Engineer: The target is a bacterial RNase H type-1 domain-containing protein, with this sequence: MVSKQCDPDLSIVCDGGSLGNPGRGYGSYRLSDRTGASQVVRLEFGDGVTNNQAEYRTLIAAINAAIERAAALGQRPEDLCLQIRTDSQLLVEQLTGRWKVRHPDLKPLHARASALVARFGRRDIAWQPRDQTVRVLGH

The starting minibinder is: QQQNFSIDFEEMEAHLARIYRELEENGALSEEFRREFEVLREHPDSVSERELEELIDDFQSSLNEARDEERRRRRRRRQ

Here is the predicted structure of the unmutated complex.
Amino acid sequence: MVSKQCDPDLSIVCDGGSLGNPGRGYGSYRLSDRTGASQVVRLEFGDGVTNNQAEYRTLIAAINAAIERAAALGQRPEDLCLQIRTDSQLLVEQLTGRWKVRHPDLKPLHARASALVARFGRRDIAWQPRDQTVRVLGH
Amino acid sequence: QQQNFSIDFEEMEAHLARIYRELEENGALSEEFRREFEVLREHPDSVSERELEELIDDFQSSLNEARDEERRRRRRRRQ
């Protein structure tokens, strides 16, 4: 998929992790729209979750929320630009197709996330520093 | 044993090296991570692409914890 900088209609900042690796999985995301409305959601994934699995599961939840927000605004995702920011370089590189996904546990998560992102007409997927990410998420 | 080499392996290795240096700078590099990185550097053909993906996962998780602990330490000092 093609990722280019855009003036976003919907923006996601997300962070997933685990206590132990694997361990207790958690995540959070902020979803914002052009009206300035935003929400922060916190997620728990249970035990046996790796850091990368938590990153993907958090992103999937955030993109689903973005699709629901578009519907609530009377908009179709194919007409919108979705911005995604994360401090996971692996997530960015695998979503943009620059890195292949090798681990069997990540393949279905990557396939789901990719399918959800592909619903949007445009996407702007980039890395950002952890300090900026955690500040936005209220940590 | 040779694994399917892909053009992204070198980029992944470079990324792991950056995480490794950051772990050193934060005083969070374990002896186990040091040994794992030395194996990759000295014997790259012995490390599969799946294993490299797993090393990135492990090193990044540890780096995130080290940074989060430093942020908590700074907050406590300002009280």

All structures and binding effects discussed here are computed, and none is measured.

What does Asp8→Glu do in the binder's first helix?

Analyst: It is predicted to destabilize the complex, so the starting design remains the baseline. Like Asp8, Glu8 rests on target Trp99, hydrogen-bonds to the Lys100 backbone and forms a salt bridge with Arg102. Packing increases, while binder Asp57 loses its hydrogen bond to target Thr50. These shifts don't clearly explain the result.

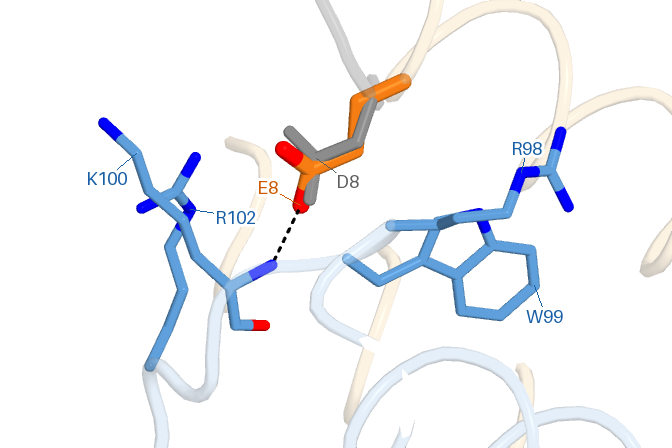
Asp8→Glu beside target Trp99, Lys100 and Arg102, with the old side chain gray, the new one orange and target residues blue. The close-ups each come from a single predicted structure, whose polar contacts are dashed; a bond that most other predictions lack is treated as absent in the text.

Engineer: And Asn64→Lys, in the third helix?

Analyst: This mutant is predicted to stabilize the complex and becomes the baseline. Asn64 only leans on target Arg130. Lys64 also forms salt bridges with target Asp15 and Glu55, and hydrogen-bonds to Asn51 and the Gly16 backbone. Reaching those acids with a positive charge probably outweighs any repulsion from Arg130.

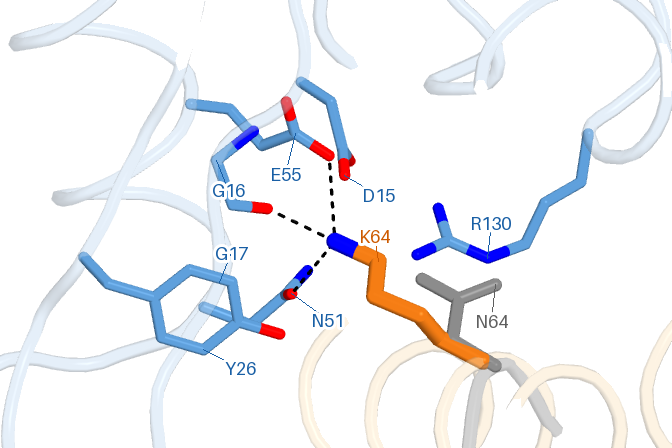
Asn64→Lys among target Asp15, Gly16, Asn51, Glu55 and Arg130.

Engineer: What about Lys64→Arg?

Analyst: Strong destabilization is predicted, so lysine stays. Arginine keeps target Asp15 and Gly16 and picks up Tyr26, but loses Glu55 and Asn51. Binder Arg67 also comes off target Arg130. Charge alone seems insufficient: lysine's compact tip may fit where arginine's broad, flat one cannot.

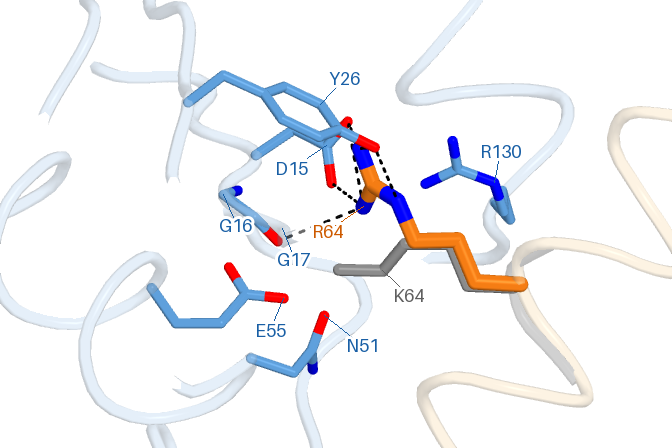
Lys64→Arg with target Asp15, Tyr26, Asn51 and Glu55.

Engineer: How does Phe5→Tyr fare?

Analyst: Predicted stability is essentially unchanged, and Phe5 stays. Neither ring makes lasting contact with the target from this loop near the binder's N-terminus.

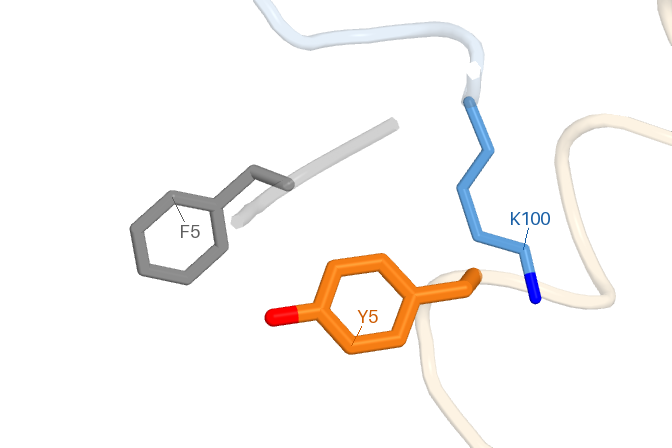
Phe5→Tyr near target Lys100, with the old binder superimposed on the new pose.

Engineer: What happens with Asp57→Gln?

Analyst: It is predicted to destabilize the complex severely and is dropped. From the third helix, Asp57 hydrogen-bonds to target Asn21, Thr50 and Asn52, and to the backbone of Asn51 and Asn52. The mutant has no reliable placement on the target, but that network plausibly needs a short, charged hydrogen-bond acceptor.

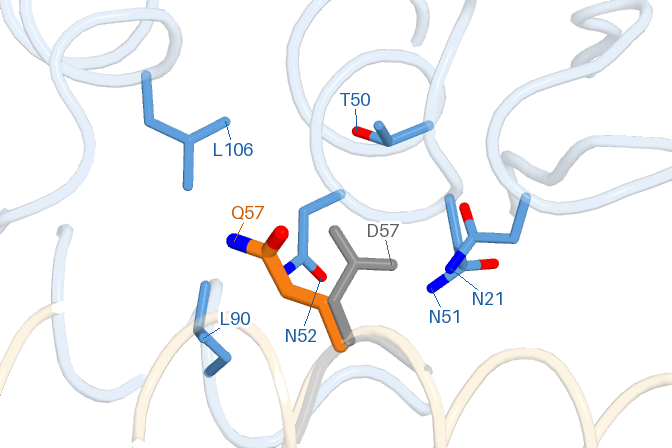
Asp57→Gln near target Asn21, Thr50, Asn51 and Asn52, with the mutant overlaid on the baseline's pose.

Engineer: And Ser6→Trp, in the N-terminal loop?

Analyst: The prediction is a much less stable complex, so Ser6 stays. Neither residue holds a persistent target contact here. Binder Arg75 loses a hydrogen bond to the backbone of target His139, but the contacts don't account for so large an effect.

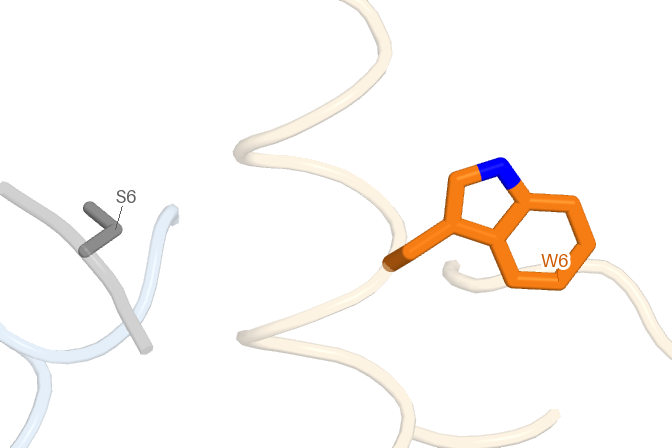
Ser6→Trp, with the old binder superimposed on the new pose and no target residue close enough to show.

Engineer: What does Arg67→Gln give?

Analyst: It is predicted to stabilize the complex, and joins Lys64 in the baseline. Both side chains lie against target Arg130 from the third helix. With the contact unchanged, a possible explanation is less positive charge near that arginine.

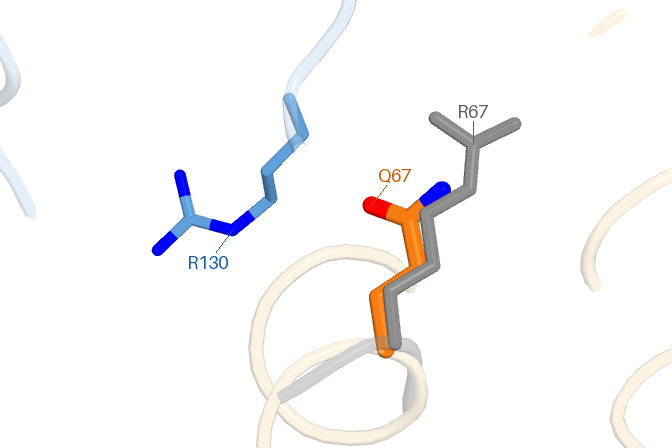
Arg67→Gln beside target Arg130.

Engineer: And next door, Asp68→Trp?

Analyst: This mutation is predicted to destabilize the complex greatly and is discarded. Asp68 forms a salt bridge with target Arg130, whereas tryptophan finds no steady partner. Binder Lys64 gains a salt bridge to target Asp87, and binder Asp57 loses a hydrogen bond to target Asn52. Removing the acid facing Arg130 is a likely cost.

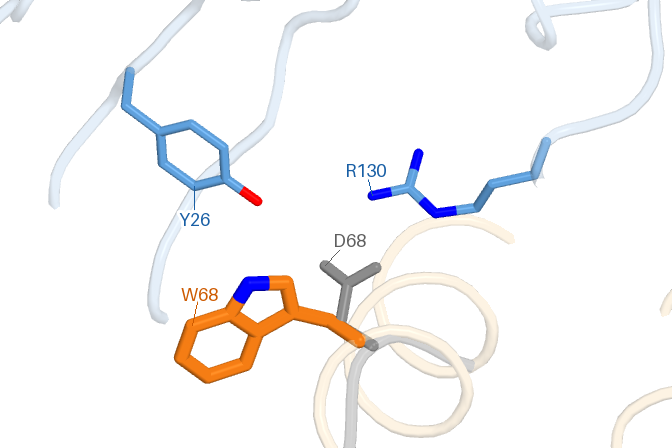
Asp68→Trp with target Tyr26 and Arg130.

Engineer: What about Arg50→Asp together with Lys64→Gln?

Analyst: The pair is predicted to destabilize the complex sharply, and neither is kept. In the baseline, Arg50 rests on target His103 and Pro104, while Lys64 engages target Asp15 and Glu55. The mutant's position is uncertain. Losing lysine's charge is a plausible cause, but the mutations' effects can't be separated.

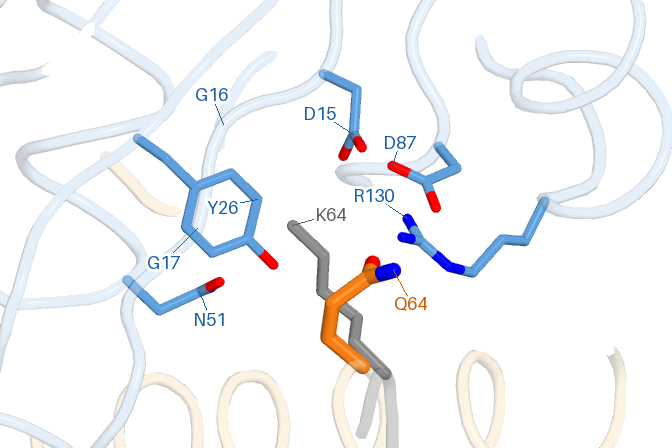
Lys64→Gln near target Asp15, Asn51 and Arg130, with the mutant overlaid on the baseline's pose.

Engineer: How does Glu54→Tyr do?

Analyst: Destabilization is predicted, so Glu54 remains. It sits in the third helix, packing against and hydrogen-bonding to target His103. Tyrosine gives that up and only grazes target Asn21, which probably makes a poor exchange. Binder Asp57 also loses its bond to target Thr50.

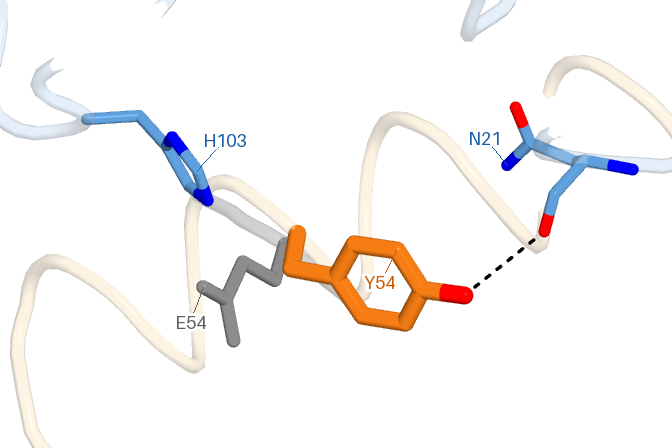
Glu54→Tyr with target Asn21 and His103.

Engineer: And His15→Leu with Gln60→His?

Analyst: Together they are predicted to stabilize the complex, and both enter the baseline. In the first helix, Leu15 covers target Gln89 and Trp99 as histidine does, but with a nonpolar surface. In the third, Gln60 merely brushes target Asn51 and Asp87, while His60 packs against Asp87 and Ser88 and hydrogen-bonds to the Asp87 backbone. Binder Ile56 now meets target Leu90, and binder Asp57 gains contact with target Asn51 while losing Thr50. Either mutation, or both, could supply the benefit.

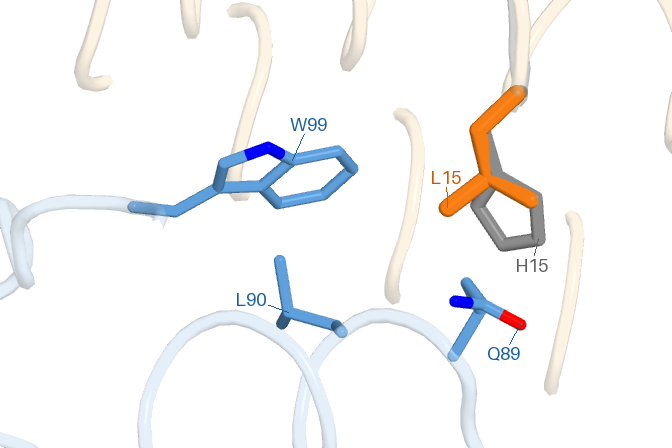
His15→Leu with target Gln89, Leu90 and Trp99.

Engineer: What about Asn4→Gly with Glu49→Asp?

Analyst: They are predicted to leave stability about the same, and neither is adopted. Loop position 4 has no regular target contact either way. In the third helix, Asp49 preserves glutamate's packing and salt bridge with target Arg102.

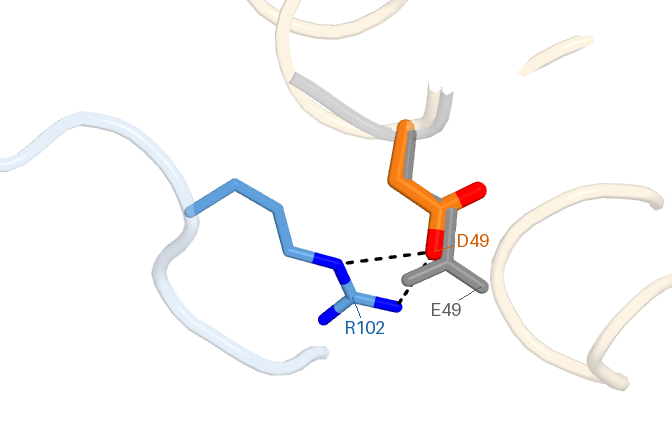
Glu49→Asp beside target Arg102.

Engineer: And Phe5→Leu?

Analyst: No appreciable change in stability is predicted, so Phe5 stays. Unlike phenylalanine, leucine settles against target Lys100, but that contact apparently adds little.

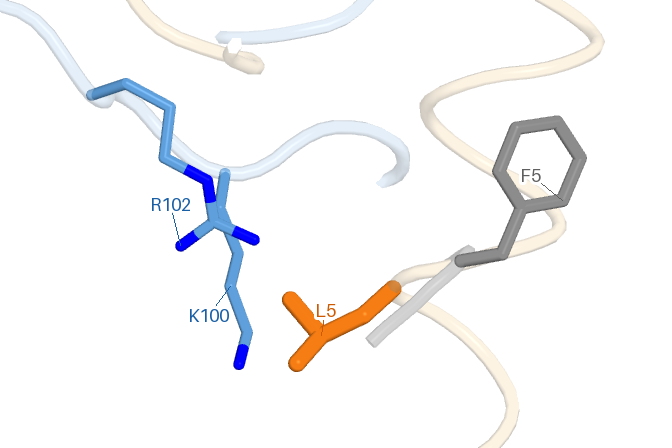
Phe5→Leu near target Lys100 and Arg102, with the old binder superimposed on the new pose.

Engineer: What comes of Glu11→Gln with Ser62→Gly?

Analyst: The predicted effect is neutral, and the baseline stands. In the first helix, Gln11 retains the packing and hydrogen bond with target Trp99. It loses glutamate's salt bridge to target Arg98 but also its closeness to the like-charged Glu93, and these may cancel. Position 62, in the third helix, has no stable target contact before or after.

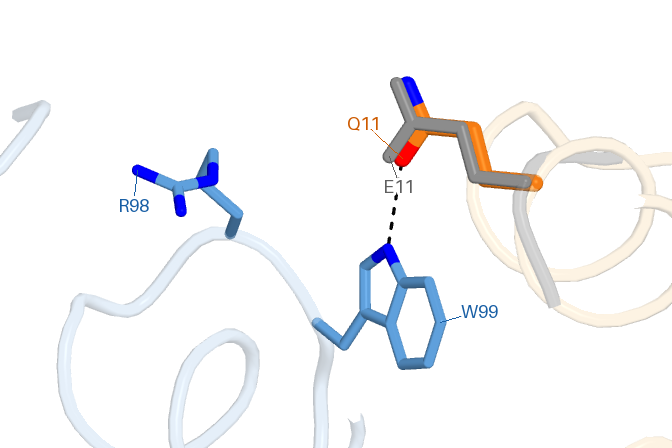
Glu11→Gln with target Arg98 and Trp99.

Engineer: What does Leu15→Lys do?

Analyst: It is predicted to destabilize the complex heavily, so leucine stays. Leu15 packs against target Gln89 and Trp99, and the mutant yields no trustworthy binding arrangement. Since histidine also sits there, the trouble may be lysine's full charge against a patch suited to uncharged packing.

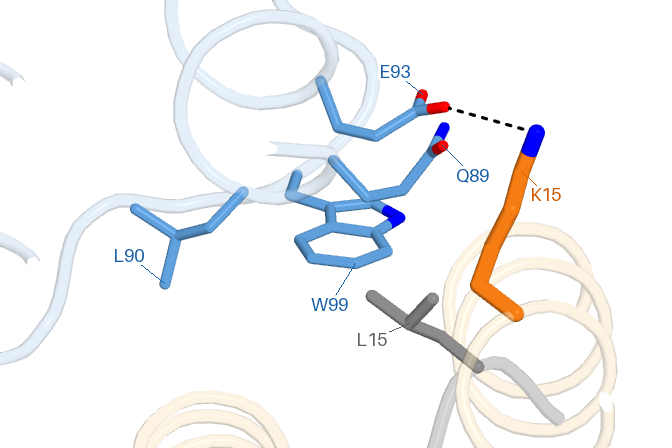
Leu15→Lys with target Gln89, Leu90, Glu93 and Trp99.

Engineer: And Asp8→Glu combined with Arg50→Val?

Analyst: Predicted stability hardly moves, and neither is carried forward. Glu8 keeps target Trp99 and the Lys100 backbone and adds packing on Lys100, but loses the Arg102 salt bridge. Val50 leans on target Arg102, whereas Arg50 leans on Pro104. Asp8→Glu alone is unfavorable in the starting design, but the baseline differs now, so valine can't be credited with compensating.

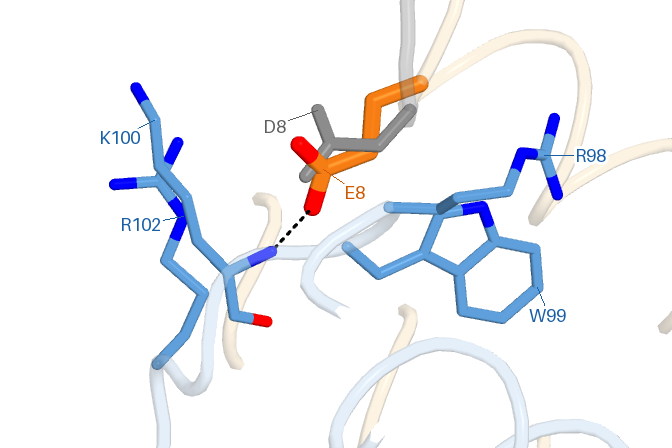
Asp8→Glu with target Trp99, Lys100 and Arg102.

Engineer: How about Lys64→Met?

Analyst: A large destabilization is predicted, and Lys64 is retained. The mutant has no dependable docked position. Methionine offers similar reach but no charged amine, which suggests that lysine's links to target Asp15, Glu55, Asn51 and Gly16 matter more than filling the space.

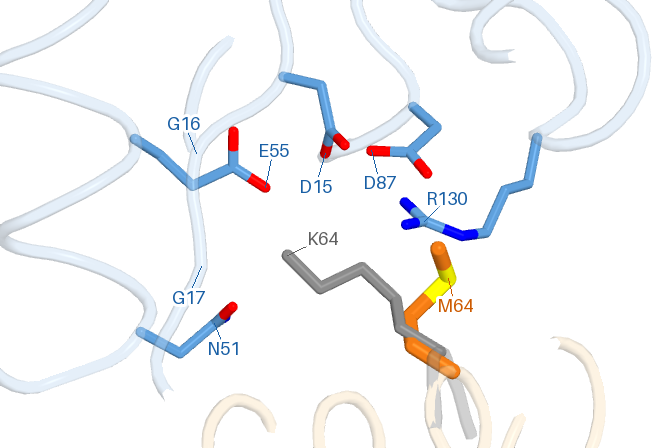
Lys64→Met near target Asp15, Gly16, Asn51 and Glu55, with the mutant overlaid on the baseline's pose.

Engineer: And Glu49→Asp by itself?

Analyst: It is predicted neither to stabilize nor to destabilize the complex appreciably, so Glu49 stays. Both acids pack against target Arg102 and form the salt bridge, so the exact length seems unimportant.

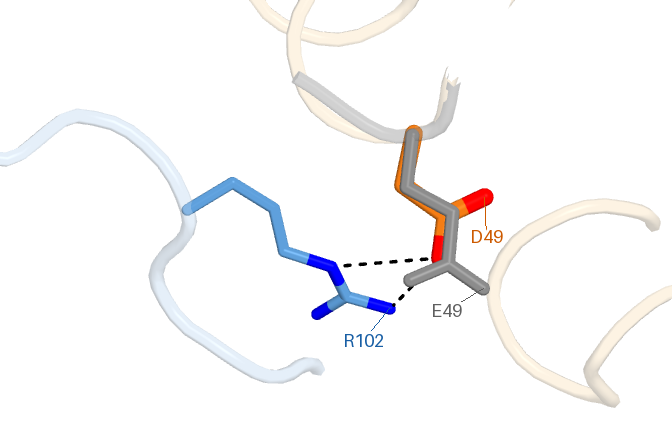
Glu49→Asp facing target Arg102.

Engineer: What about Ser61→Tyr with Asp68→Trp?

Analyst: This mutant is predicted to destabilize the complex substantially and is set aside. In the baseline's third helix, Ser61 nestles against target Asn21 and Asn51, and Asp68 pairs with target Arg130. The mutant can't be placed with confidence. Tyrosine might crowd that spot, but Asp68→Trp is already very unfavorable alone, so tyrosine's share is unknown.

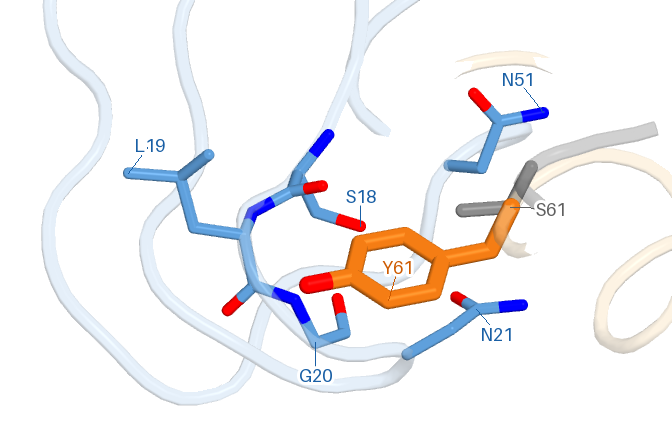
Ser61→Tyr near target Ser18, Asn21 and Asn51, with the mutant overlaid on the baseline's pose.

Engineer: Which design comes out best overall?

Analyst: The one carrying His15→Leu, Gln60→His, Asn64→Lys and Arg67→Gln. It is predicted to form a far more stable complex than the starting design, with a confidently modelled interface. Its sequence is: QQQNFSIDFEEMEALLARIYRELEENGALSEEFRREFEVLREHPDSVSERELEELIDDFHSSLKEAQDEERRRRRRRRQ

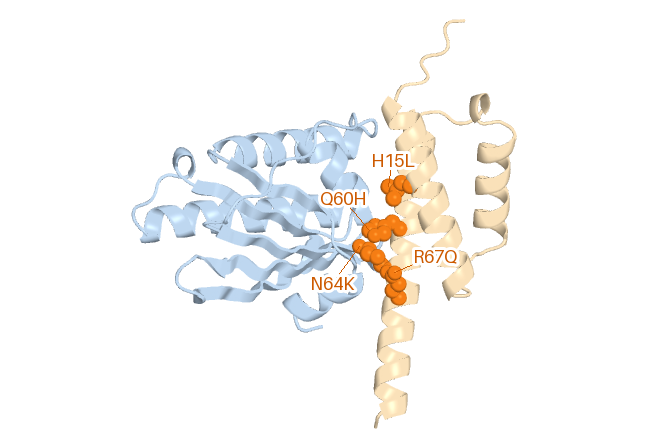
The whole final complex, with the target pale blue, the binder pale orange and side chains that differ from the start as orange spheres.

Engineer: So what does this target want from a binder?

Analyst: The predictions favor a third helix with closely matched polar side chains. Lys64 reaches target Asp15 and Glu55, Asp57 bonds to target Asn21, Asn51 and Asn52, Glu54 meets target His103, and Asp68 pairs with target Arg130. Beside that arginine, neutral glutamine is preferred to arginine at binder position 67. Either acid serves at position 49, facing target Arg102. Binder Glu53 also bonds to target Gln94 and the Arg102 and His103 backbone, though no mutant tests it.

In the first helix, binder Asp8, Glu11, Met12 and Leu15 gather around target Trp99. Leu15 is favored as a pair with His60, which lies against target Asp87 and Ser88.

The predictions argue against arginine or an uncharged residue at binder position 64, glutamine at 57, lysine at 15, and large aromatics at 6, 54 or 68. Even a conservative swap can be costly where a side chain must meet several polar partners at once.